Q: The target is a DUF2695 domain-containing protein from Geodermatophilus: MAPTGDVAPGCEAALLPLDRSQLDALREHVEALLAAGGCDQTHRATDAWAADHGIAPDRLHQGLEEYGGFCDCEVVMNVDPALVFEPGGQTAGGPSSR

The starting antibody Fv is: VH: QVQLVQSGAEVKKPGSSVKVSCKASGGTDNRYAINWVRQAPGQGLEWMGGIYTIFDIANYAQKFQGRVTITADKSTSTAYMELSSLRSEDTAVYYCARMVGYSRRGPYENPVWGQGTTVTVSS VL: QSVLTQPPSASGTPGQRVTISCSGSSSDTGIIGVNWYQQLPGTAPKLLIYDNNKRPSGVPDRFSGSKSGTSASLAISGLQSEDEADYYCAALLRSGAYVVFGGGIKLTVL

The two are predicted to dock like this:
Amino acid sequence: MAPTGDVAPGCEAALLPLDRSQLDALREHVEALLAAGGCDQTHRATDAWAADHGIAPDRLHQGLEEYGGFCDCEVVMNVDPALVFEPGGQTAGGPSSR
Amino acid sequence: QVQLVQSGAEVKKPGSSVKVSCKASGGTDNRYAINWVRQAPGQGLEWMGGIYTIFDIANYAQKFQGRVTITADKSTSTAYMELSSLRSEDTAVYYCARMVGYSRRGPYENPVWGQGTTVTVSS
Amino acid sequence: QSVLTQPPSASGTPGQRVTISCSGSSSDTGIIGVNWYQQLPGTAPKLLIYDNNKRPSGVPDRFSGSKSGTSASLAISGLQSEDEADYYCAALLRSGAYVVFGGGIKLTVL
């Protein structure tokens, strides 16, 4: 059953299987790899990081895609930790990545 | 408020190249993609490719792979589309655009299209 | 590459509800979402619907979108003469080309 975003106190990232420091680390890792080797329109760098941290890629992809992270470039551009861990209401849309 | 301003109309001979510019103004954030879409007279919209300007990473529609090059100059907030080996069927209006993607949690930003650049290829 | 098919034309009378369709092939499993654009003669396209069914600010609620499987629809209720335009669906793709436009449909208001 997919998370609904209504979780116990302290679990604001129900859509992602990451806490804030993990998301920060993922984005920093991916951004460095993009600078070195570019983007192949997949989650290649994201998946490498996830494997190193024991995180299931299917659950991670589902969460990243909810925030517009459909490839490594978009994970860095669209998946904003401040937005992911924002308390309160929802907003629609975000910067176009395509 | 972001605006996209494109370079002026061009008349080209078959076999030559054209390079259309697209300057973003009114914004301070380079964390976006610029897409290129063309429309031949009486025809539909056709996506050619796009660029993630902050990473300088471009992607192309298969039809245009090998003939189109999309670049960006971050210092001038300008994207470029160059189409080579022009043919008469490349006569079209060429648009640059920031198009809306999916995000259910992000702040909404309106899509922005440039005014279009008419390229006429004739002998 | 993926292909989106739209009928070439549609028509309606003022006040009527019209539905404009957009179909992908059955093998096209990489579609993330569908946008709809309106294009008036001599102008750049205007976004009406994004992410299948969401309306940008300023778009009247008489425009609505839906998606079922590889098919998407734009509905226009309370049809007005100014709705006479070309309408395009656009699919955002997970792989391959990032964006694919349908062929467009000319809507005539009689």
């Amino acid at each position: 059953m997919a998370p609904t975003g209504d979780v116990a106190p302290g679990c604001e990232a129900a859509l992602l299987p990451l806490d804030r420091s993990q998301l920060d680390a993922l984005r920093e890792h991916v951004e460095a790899l993009l600078a070195a080797g570019g983007c192949d329109q997949t989650h290649r760098a994201t998946d490498a990081w996830a494997a190193d941290h024991g995180i299931a890629p299917d659950r991670l992809h589902q969460g990243l895609e909810e925030y517009g992270g459909f490839c490594d470039c978009e994970v860095v551009m669209n998946v904003d930790p401040a937005l992911v861990f924002e308390p309160g209401g929802q907003t629609a849309g975000g910067p176009s990545s395509r | 408020q972001v605006q996209l301003v494109q370079s002026g109309a061009e008349v080209k001979k078959p076999g030559s190249s054209v390079k259309v510019s697209c300057k973003a103004s009114g914004g301070t954030d380079n964390r976006y993609a610029i897409n290129w879409v063309r429309q031949a007279p009486g025809q539909g919209l056709e996506w050619m490719g796009g660029i993630y300007t902050i990473f300088d990473i471009a992607n192309y529609a298969q039809k245009f792979q090998g003939r189109v090059t999309i670049t960006a100059d971050k210092s001038t907030s300008t994207a470029y589309m160059e189409l080579s080996s022009l043919r008469s069927e490349d006569t079209a209006v060429y648009y640059c655009a920031r198009m809306v993607g999916y995000s259910r949690r992000g702040p909404y930003e309106n899509p922005v299209w440039g005014q279009g650049t008419t390229v006429t290829v004739s002998s | 590459q993926s292909v989106l098919t739209q009928p070439p034309s549609a028509s309606g009378t003022p006040g009527q509800r019209v539905t404009i369709s957009c179909s992908g092939s059955s093998s096209d499993t990489g579609i993330i979402g569908v946008n709809w654009y309106q294009q008036l003669p001599g102008t750049a396209p205007k976004l009406l619907i994004y992410d299948n069914n969401k309306r940008p600010s300023g778009v009247p609620d008489r425009f609505s979108g839906s998606k079922s499987g590889t098919s998407a629809s734009l509905a226009i209720s309370g049809l007005q003469s100014e709705d006479e335009a070309d309408y395009y669906c656009a699919a955002l793709l997970r792989s391959g080309a990032y964006v694919v436009f349908g062929g467009g449909i000319k809507l005539t208001v009689l």

Where do they meet?

A: On target helices carrying Glu65 to Tyr67 and Cys73 to Asn78, plus loop residues such as Gln41 and Phe70. Antibody residues take H: (heavy) or L: (light), target residues take no prefix, and numbering is sequential along each chain.

Initially, H:Tyr52 and H:Phe55 in CDR-H2 cover Cys73 and Met77. H:Tyr102 and L:Ile32 touch Phe70, while H:Arg104 and L:Arg94 form salt bridges with Glu66 and Glu65, respectively. All structures and outcomes here are computed predictions, unverified by measurement.

Q: Should I expect H:p.Arg31Ser + H:p.Tyr52Glu + H:p.Arg105Ser to leave binding intact, or change it?

A: Expect a large change for the worse. Originally, H:Arg31 hydrogen-bonds to the Val76 backbone, H:Tyr52 to Glu74, and H:Arg105 lies against Leu15, Tyr67 and Gln90. The variant cannot be placed reliably. Glutamate may repel Glu74, but no substitution is isolated.

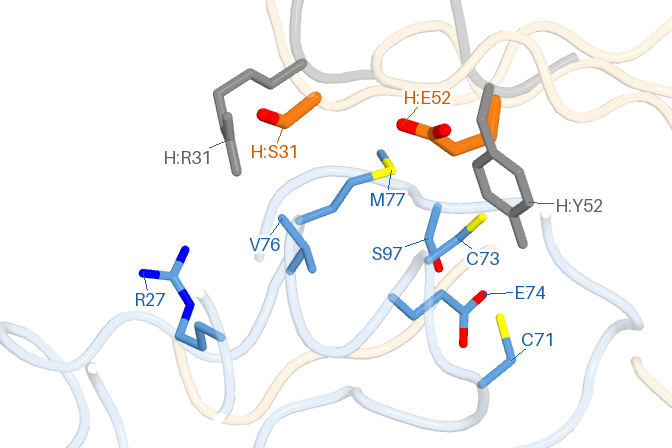
H:p.Tyr52Glu + H:p.Arg31Ser overlaid on the earlier pose near Arg27, Glu74 and Met77, with old side chains gray, new ones orange and target residues blue. Only one of the repeated predictions is pictured each time, with dashes for its possible hydrogen bonds; the discussion ignores those that don't recur across predictions.

Q: If we make H:p.Tyr102Pro, do we lose affinity?

A: No, we gain predicted affinity, and this becomes the running best. Proline in CDR-H3 keeps the Phe70 contact and adds Gly68. The pose shifts, H:Ser103 meets Tyr67, and H:Arg104 loses its salt bridge. Proline's rigidity may favor a loop shape that fits here.

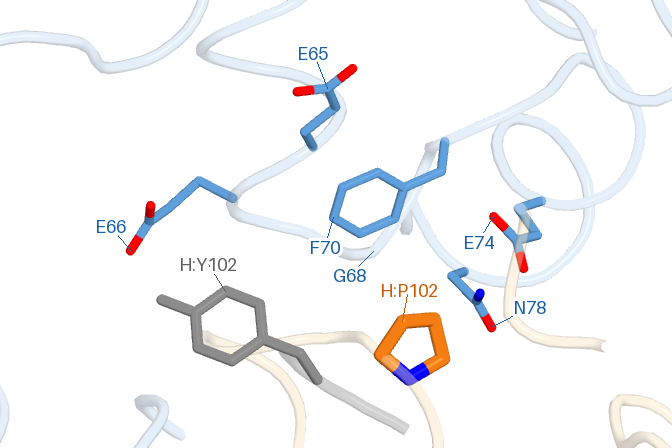
H:p.Tyr102Pro beside Glu66, Gly68 and Phe70.

Q: Is the H:p.Gly106Arg variant a stronger binder than the running best?

A: Yes, stronger as modelled, so it carries forward. Glycine in CDR-H3 only grazes Leu83, whereas arginine rests against Tyr67, Asn78 and Leu83. The long side chain probably fills unused space, outweighing contacts lost by H:Pro102 and H:Ser103.

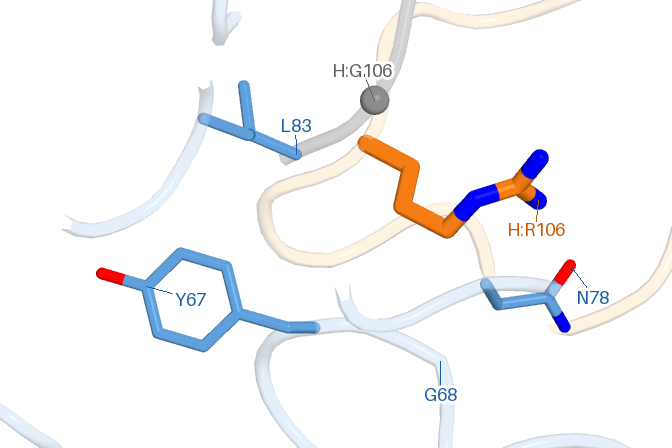
H:p.Gly106Arg among Tyr67, Asn78 and Leu83.

Q: How does H:p.Arg104Leu + H:p.Pro107Ser look for binding?

A: Poor; predicted binding deteriorates sharply. Beforehand, H:Arg104 leans on Glu66 and H:Pro107 brushes Leu83 and Thr91; afterwards, no dependable pose emerges. Losing either positive charge or CDR-H3 stiffness could be responsible.

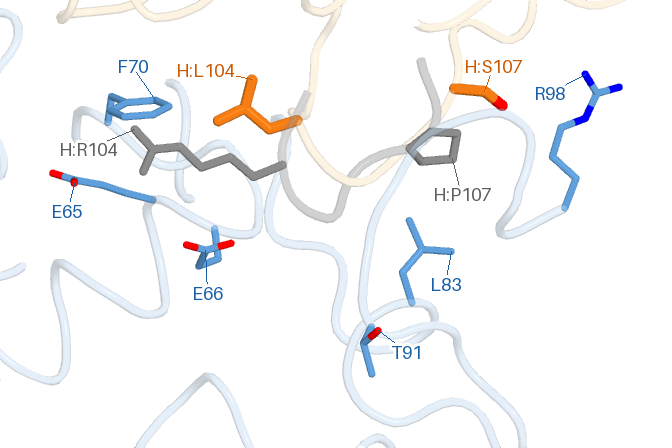
H:p.Arg104Leu + H:p.Pro107Ser with Glu66, Leu83 and Thr91.

Q: Does H:p.Arg31Asn confer improved recognition of the target?

A: No, computed recognition worsens. This CDR-H1 residue still touches Met77 and no longer puts a positive charge near Arg27, but loses its hydrogen bond to the Met77 backbone. Arginine's reach seems to outweigh the repulsion.

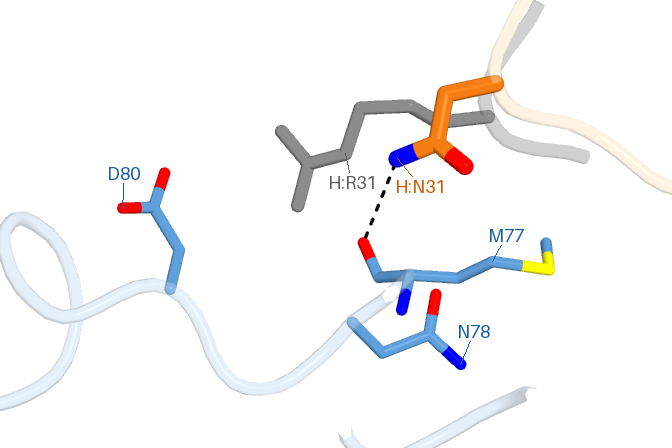
H:p.Arg31Asn near Met77, Asn78 and Asp80.

Q: Should I expect H:p.Arg105His to preserve binding, or change it?

A: Change it for the worse, the prediction says. Histidine keeps this CDR-H3 position's contacts with Leu15, Glu66 and Tyr67, but arginine's salt bridge to Glu12 disappears, and H:Arg106 leaves Leu83. A shorter, mostly neutral side chain probably suits Glu12 less well.

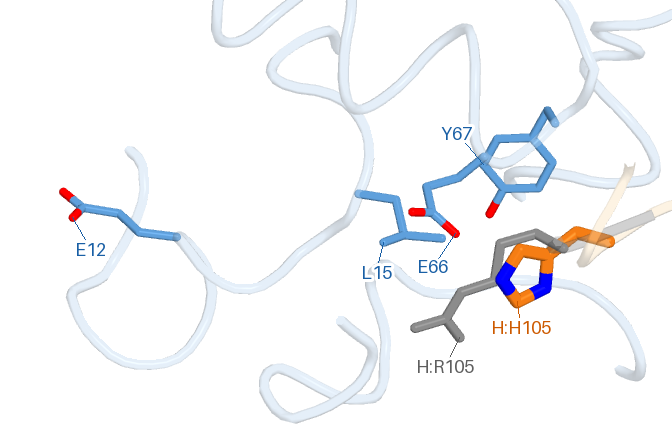
H:p.Arg105His with Glu12, Leu15, Glu66 and Tyr67.

Q: If we make H:p.Arg106Ser + H:p.Pro107Thr, do we lose affinity?

A: Yes, predicted affinity falls steeply. Serine retains none of arginine's packing against Tyr67, Asn78 and Leu83, while threonine trades proline's faint contacts for Gly93. The lost packing is a plausible cause, though the two effects cannot be separated.

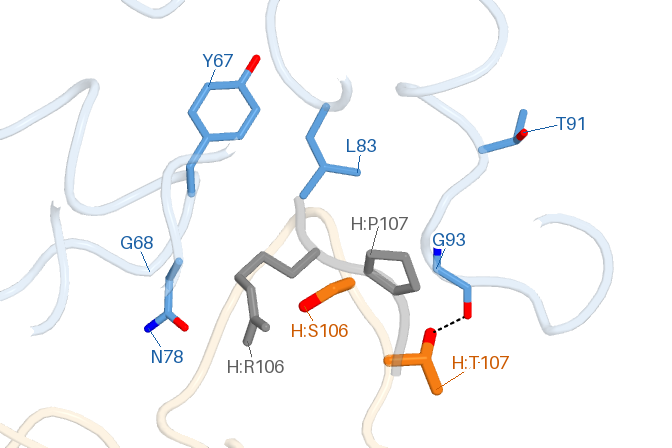
H:p.Arg106Ser + H:p.Pro107Thr near Tyr67, Asn78, Leu83 and Gly93.

Q: Is the H:p.Tyr32Leu variant a stronger binder than the running best?

A: No, it is predicted to be weaker. Both side chains at this CDR-H1 position merely skim Met77, so the contacts do not explain the decline.

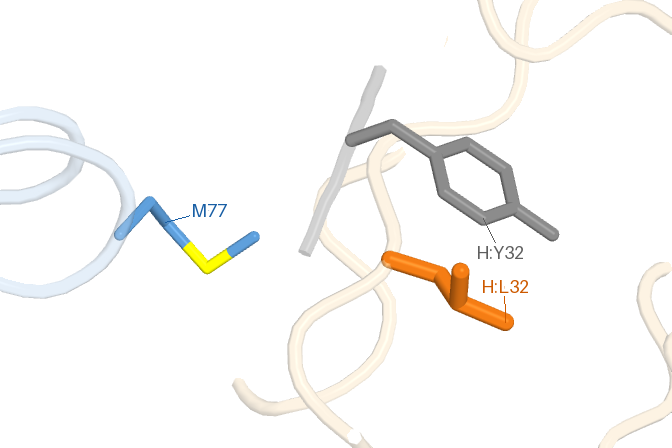
H:p.Tyr32Leu beside Met77.

Q: How does H:p.Arg31Leu + H:p.Arg106Tyr look for binding?

A: Poor; modelled binding deteriorates greatly, and the pose is uncertain. Leucine cannot offer a side-chain hydrogen bond to the Met77 backbone, and a rigid tyrosine ring may not fit where arginine meets Tyr67 and Asn78. Either could contribute.

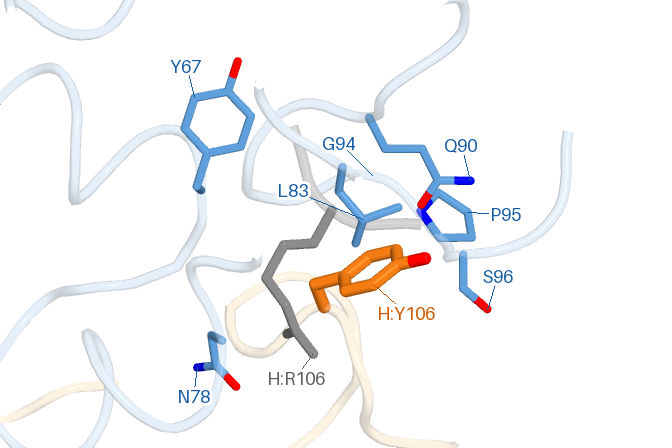
H:p.Arg106Tyr with Tyr67, Asn78 and Leu83.

Q: Does L:p.Ile32Trp confer improved recognition of the target?

A: No, predicted recognition is far worse. Isoleucine in CDR-L1 sits against Phe70, while tryptophan yields no trustworthy pose. Its double ring may be too bulky for that spot.

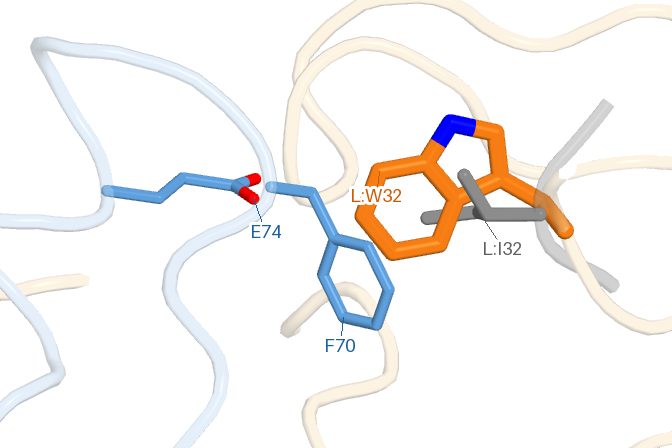
L:p.Ile32Trp overlaid on the earlier pose near Phe70 and Glu74.

Q: Should I expect H:p.Arg105Asn to leave binding intact, or change it?

A: Expect much worse binding, with no reliable placement. Asparagine lacks the charge to pair with Glu12 and, unlike histidine, may also be too small to cover Leu15 and Tyr67.

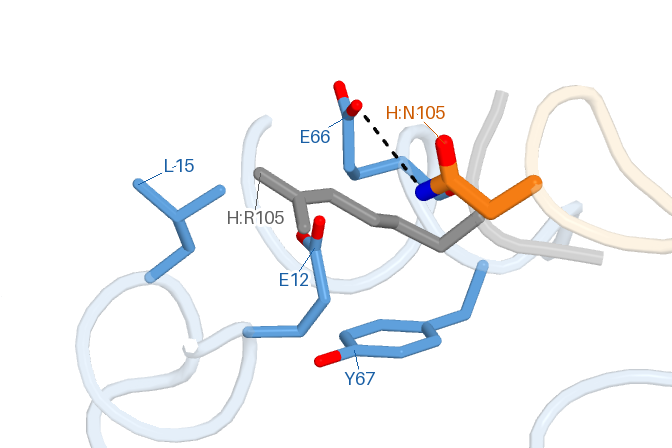
H:p.Arg105Asn with Glu12, Leu15, Glu66 and Tyr67.

Q: If we make H:p.Tyr52Ile + L:p.Ile32Ala, do we lose affinity?

A: Yes, computed affinity drops heavily, and the new contacts are uncertain. Isoleucine lacks the ring that covers Cys73 and Met77 and the hydroxyl suited to Glu74, while alanine offers Phe70 less surface. Either loss might account for it.

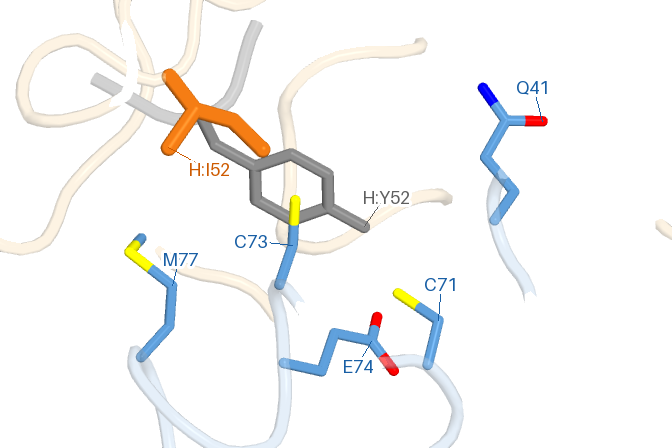
H:p.Tyr52Ile near Cys73, Glu74 and Met77.

Q: Is the H:p.Arg31Ser + H:p.Arg104Glu + H:p.Arg106Leu variant a stronger binder than the running best?

A: No, far weaker by prediction, without a credible pose. The arginines touching Met77, Glu66 and Tyr67 all go at once. Placing glutamate beside Glu66 may add repulsion.

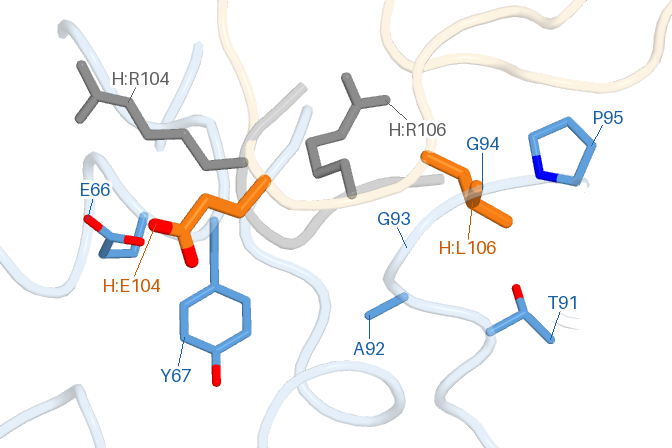
H:p.Arg106Leu + H:p.Arg104Glu overlaid on the earlier pose near Glu66 and Tyr67.

Q: How does H:p.Ile54Leu + H:p.Phe55Leu + H:p.Ser103Gly look for binding?

A: Promising: predicted binding improves, and all three join the running best. In CDR-H2, H:Leu54 keeps the Met77 contact, while H:Leu55 keeps Cys73 and exchanges Leu34 and Val76 for Met77. H:Gly103 lightly touches Glu65 through Gly68 and Phe70, where serine has no lasting contact, and H:Arg104 gains a backbone hydrogen bond with Glu66. Glycine may let CDR-H3 settle closer, but the credit belongs to the set.

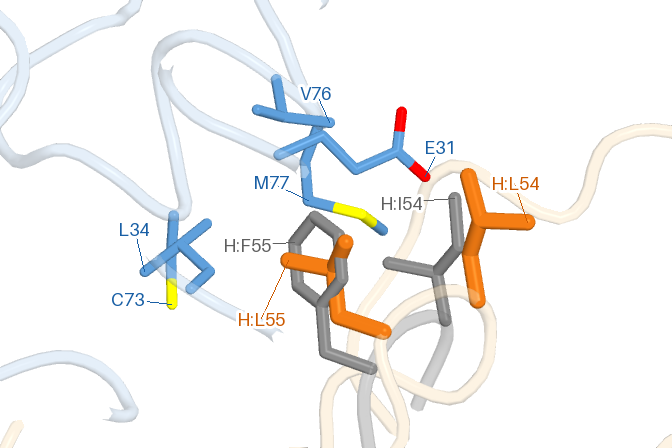
H:p.Phe55Leu + H:p.Ile54Leu with Leu34, Cys73, Val76 and Met77.

Q: Does H:p.Met99Leu confer improved recognition of the target?

A: No, modelled recognition worsens severely. Neither residue consistently touches the target, yet H:Arg106 comes away from Tyr67 and Asn78. Methionine may support the shape of CDR-H3 from within.

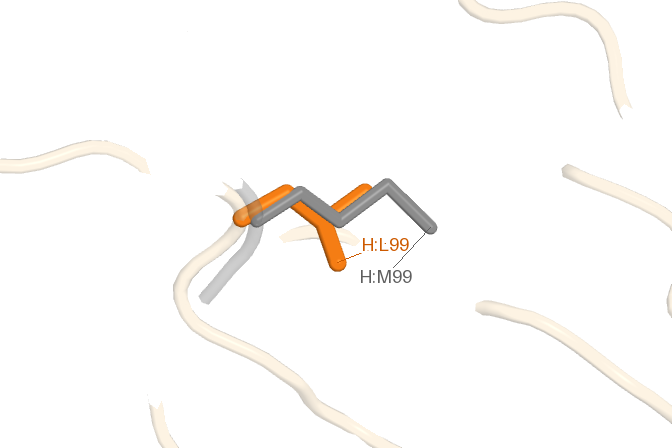
H:p.Met99Leu, with no target residue close enough to draw.

Q: Should I expect L:p.Arg94Leu to preserve binding, or change it?

A: Expect a change for the worse. This CDR-L3 position swaps its Glu65 salt bridge for contact with Phe70, and H:Arg106 moves from Tyr67 and Asn78 to Gly68. The hydrophobic contact apparently does not repay those losses.

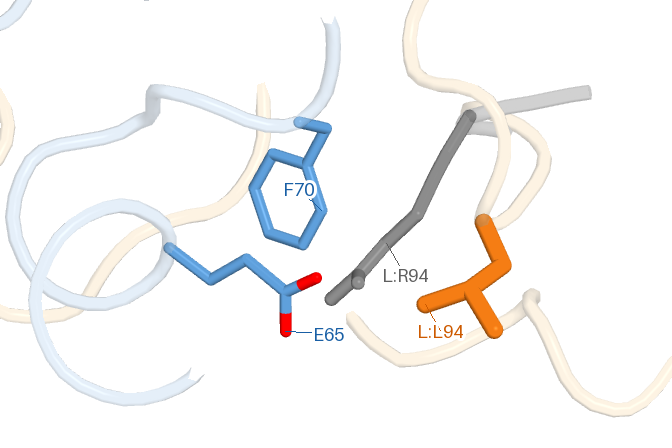
L:p.Arg94Leu near Glu65 and Phe70, with the old binder overlaid on the new pose.

Q: If we make H:p.Ala33Val + L:p.Tyr98Asn, do we lose affinity?

A: No, predicted affinity rises, and both are kept. In CDR-L3, tyrosine's packing against Gln41 gives way to a hydrogen bond from asparagine, and L:Ser95 also bonds to Gln41. Small polar partners may suit that amide better. Neither H:Ala33 nor H:Val33 in CDR-H1 holds a steady target contact, though an indirect contribution remains possible.

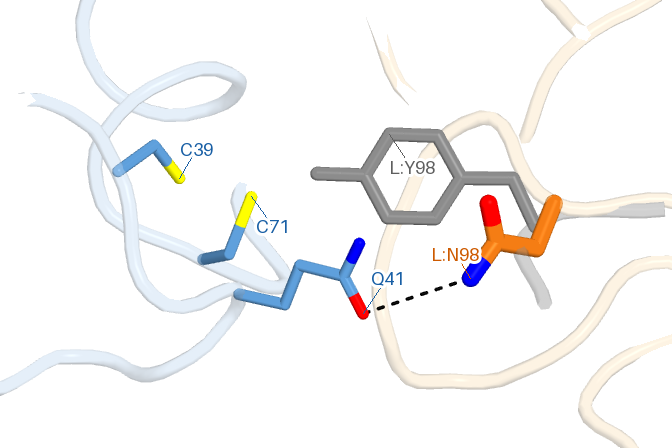
L:p.Tyr98Asn with Cys39, Gln41 and Cys71.

Q: Which design is best overall?

A: The one carrying H:p.Ala33Val + H:p.Ile54Leu + H:p.Phe55Leu + H:p.Tyr102Pro + H:p.Ser103Gly + H:p.Gly106Arg + L:p.Tyr98Asn. Its predicted binding is far better than the starting design's, and its interface is modelled with confidence.

Its sequence is: VH: QVQLVQSGAEVKKPGSSVKVSCKASGGTDNRYVINWVRQAPGQGLEWMGGIYTLLDIANYAQKFQGRVTITADKSTSTAYMELSSLRSEDTAVYYCARMVGPGRRRPYENPVWGQGTTVTVSS VL: QSVLTQPPSASGTPGQRVTISCSGSSSDTGIIGVNWYQQLPGTAPKLLIYDNNKRPSGVPDRFSGSKSGTSASLAISGLQSEDEADYYCAALLRSGANVVFGGGIKLTVL

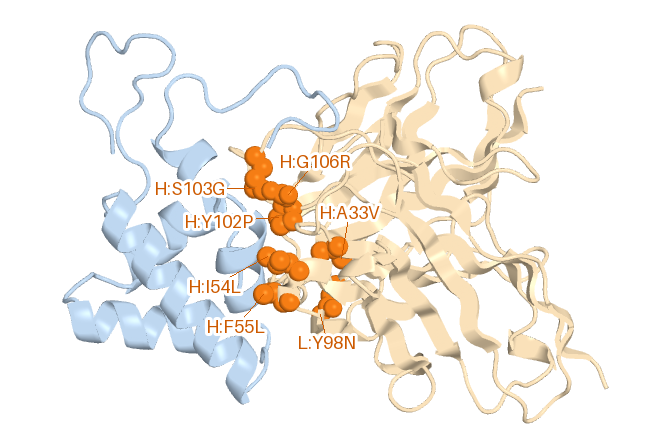
The final complex, with the target pale blue, the binder pale orange and side chains that differ from the start as orange spheres.

Q: What does this target want from a binder?

A: The predictions favor arginines facing its acidic residues: H:Arg105 at Glu12, L:Arg94 at Glu65 and, less certainly, H:Arg104 at Glu66. They also favor long side chains at H:Arg106, against Tyr67 and Asn78, and at H:Arg31, reaching the backbone around Val76 and Met77. Phe70 appears to suit compact hydrophobic partners, H:Pro102 and L:Ile32.

On the evidence of combined substitutions only, they favor aromatic H:Tyr52 bonding to Glu74, aliphatic H:Leu54 and H:Leu55 at Met77, tiny H:Gly103, and polar L:Asn98 at Gln41.

They disfavor shortening or neutralizing those arginines, replacing L:Ile32 with something bulky, and probably placing acids near Glu66 or Glu74. They also favor leaving H:Met99 and H:Tyr32 alone, since even residues with little or no target contact can matter to predicted binding.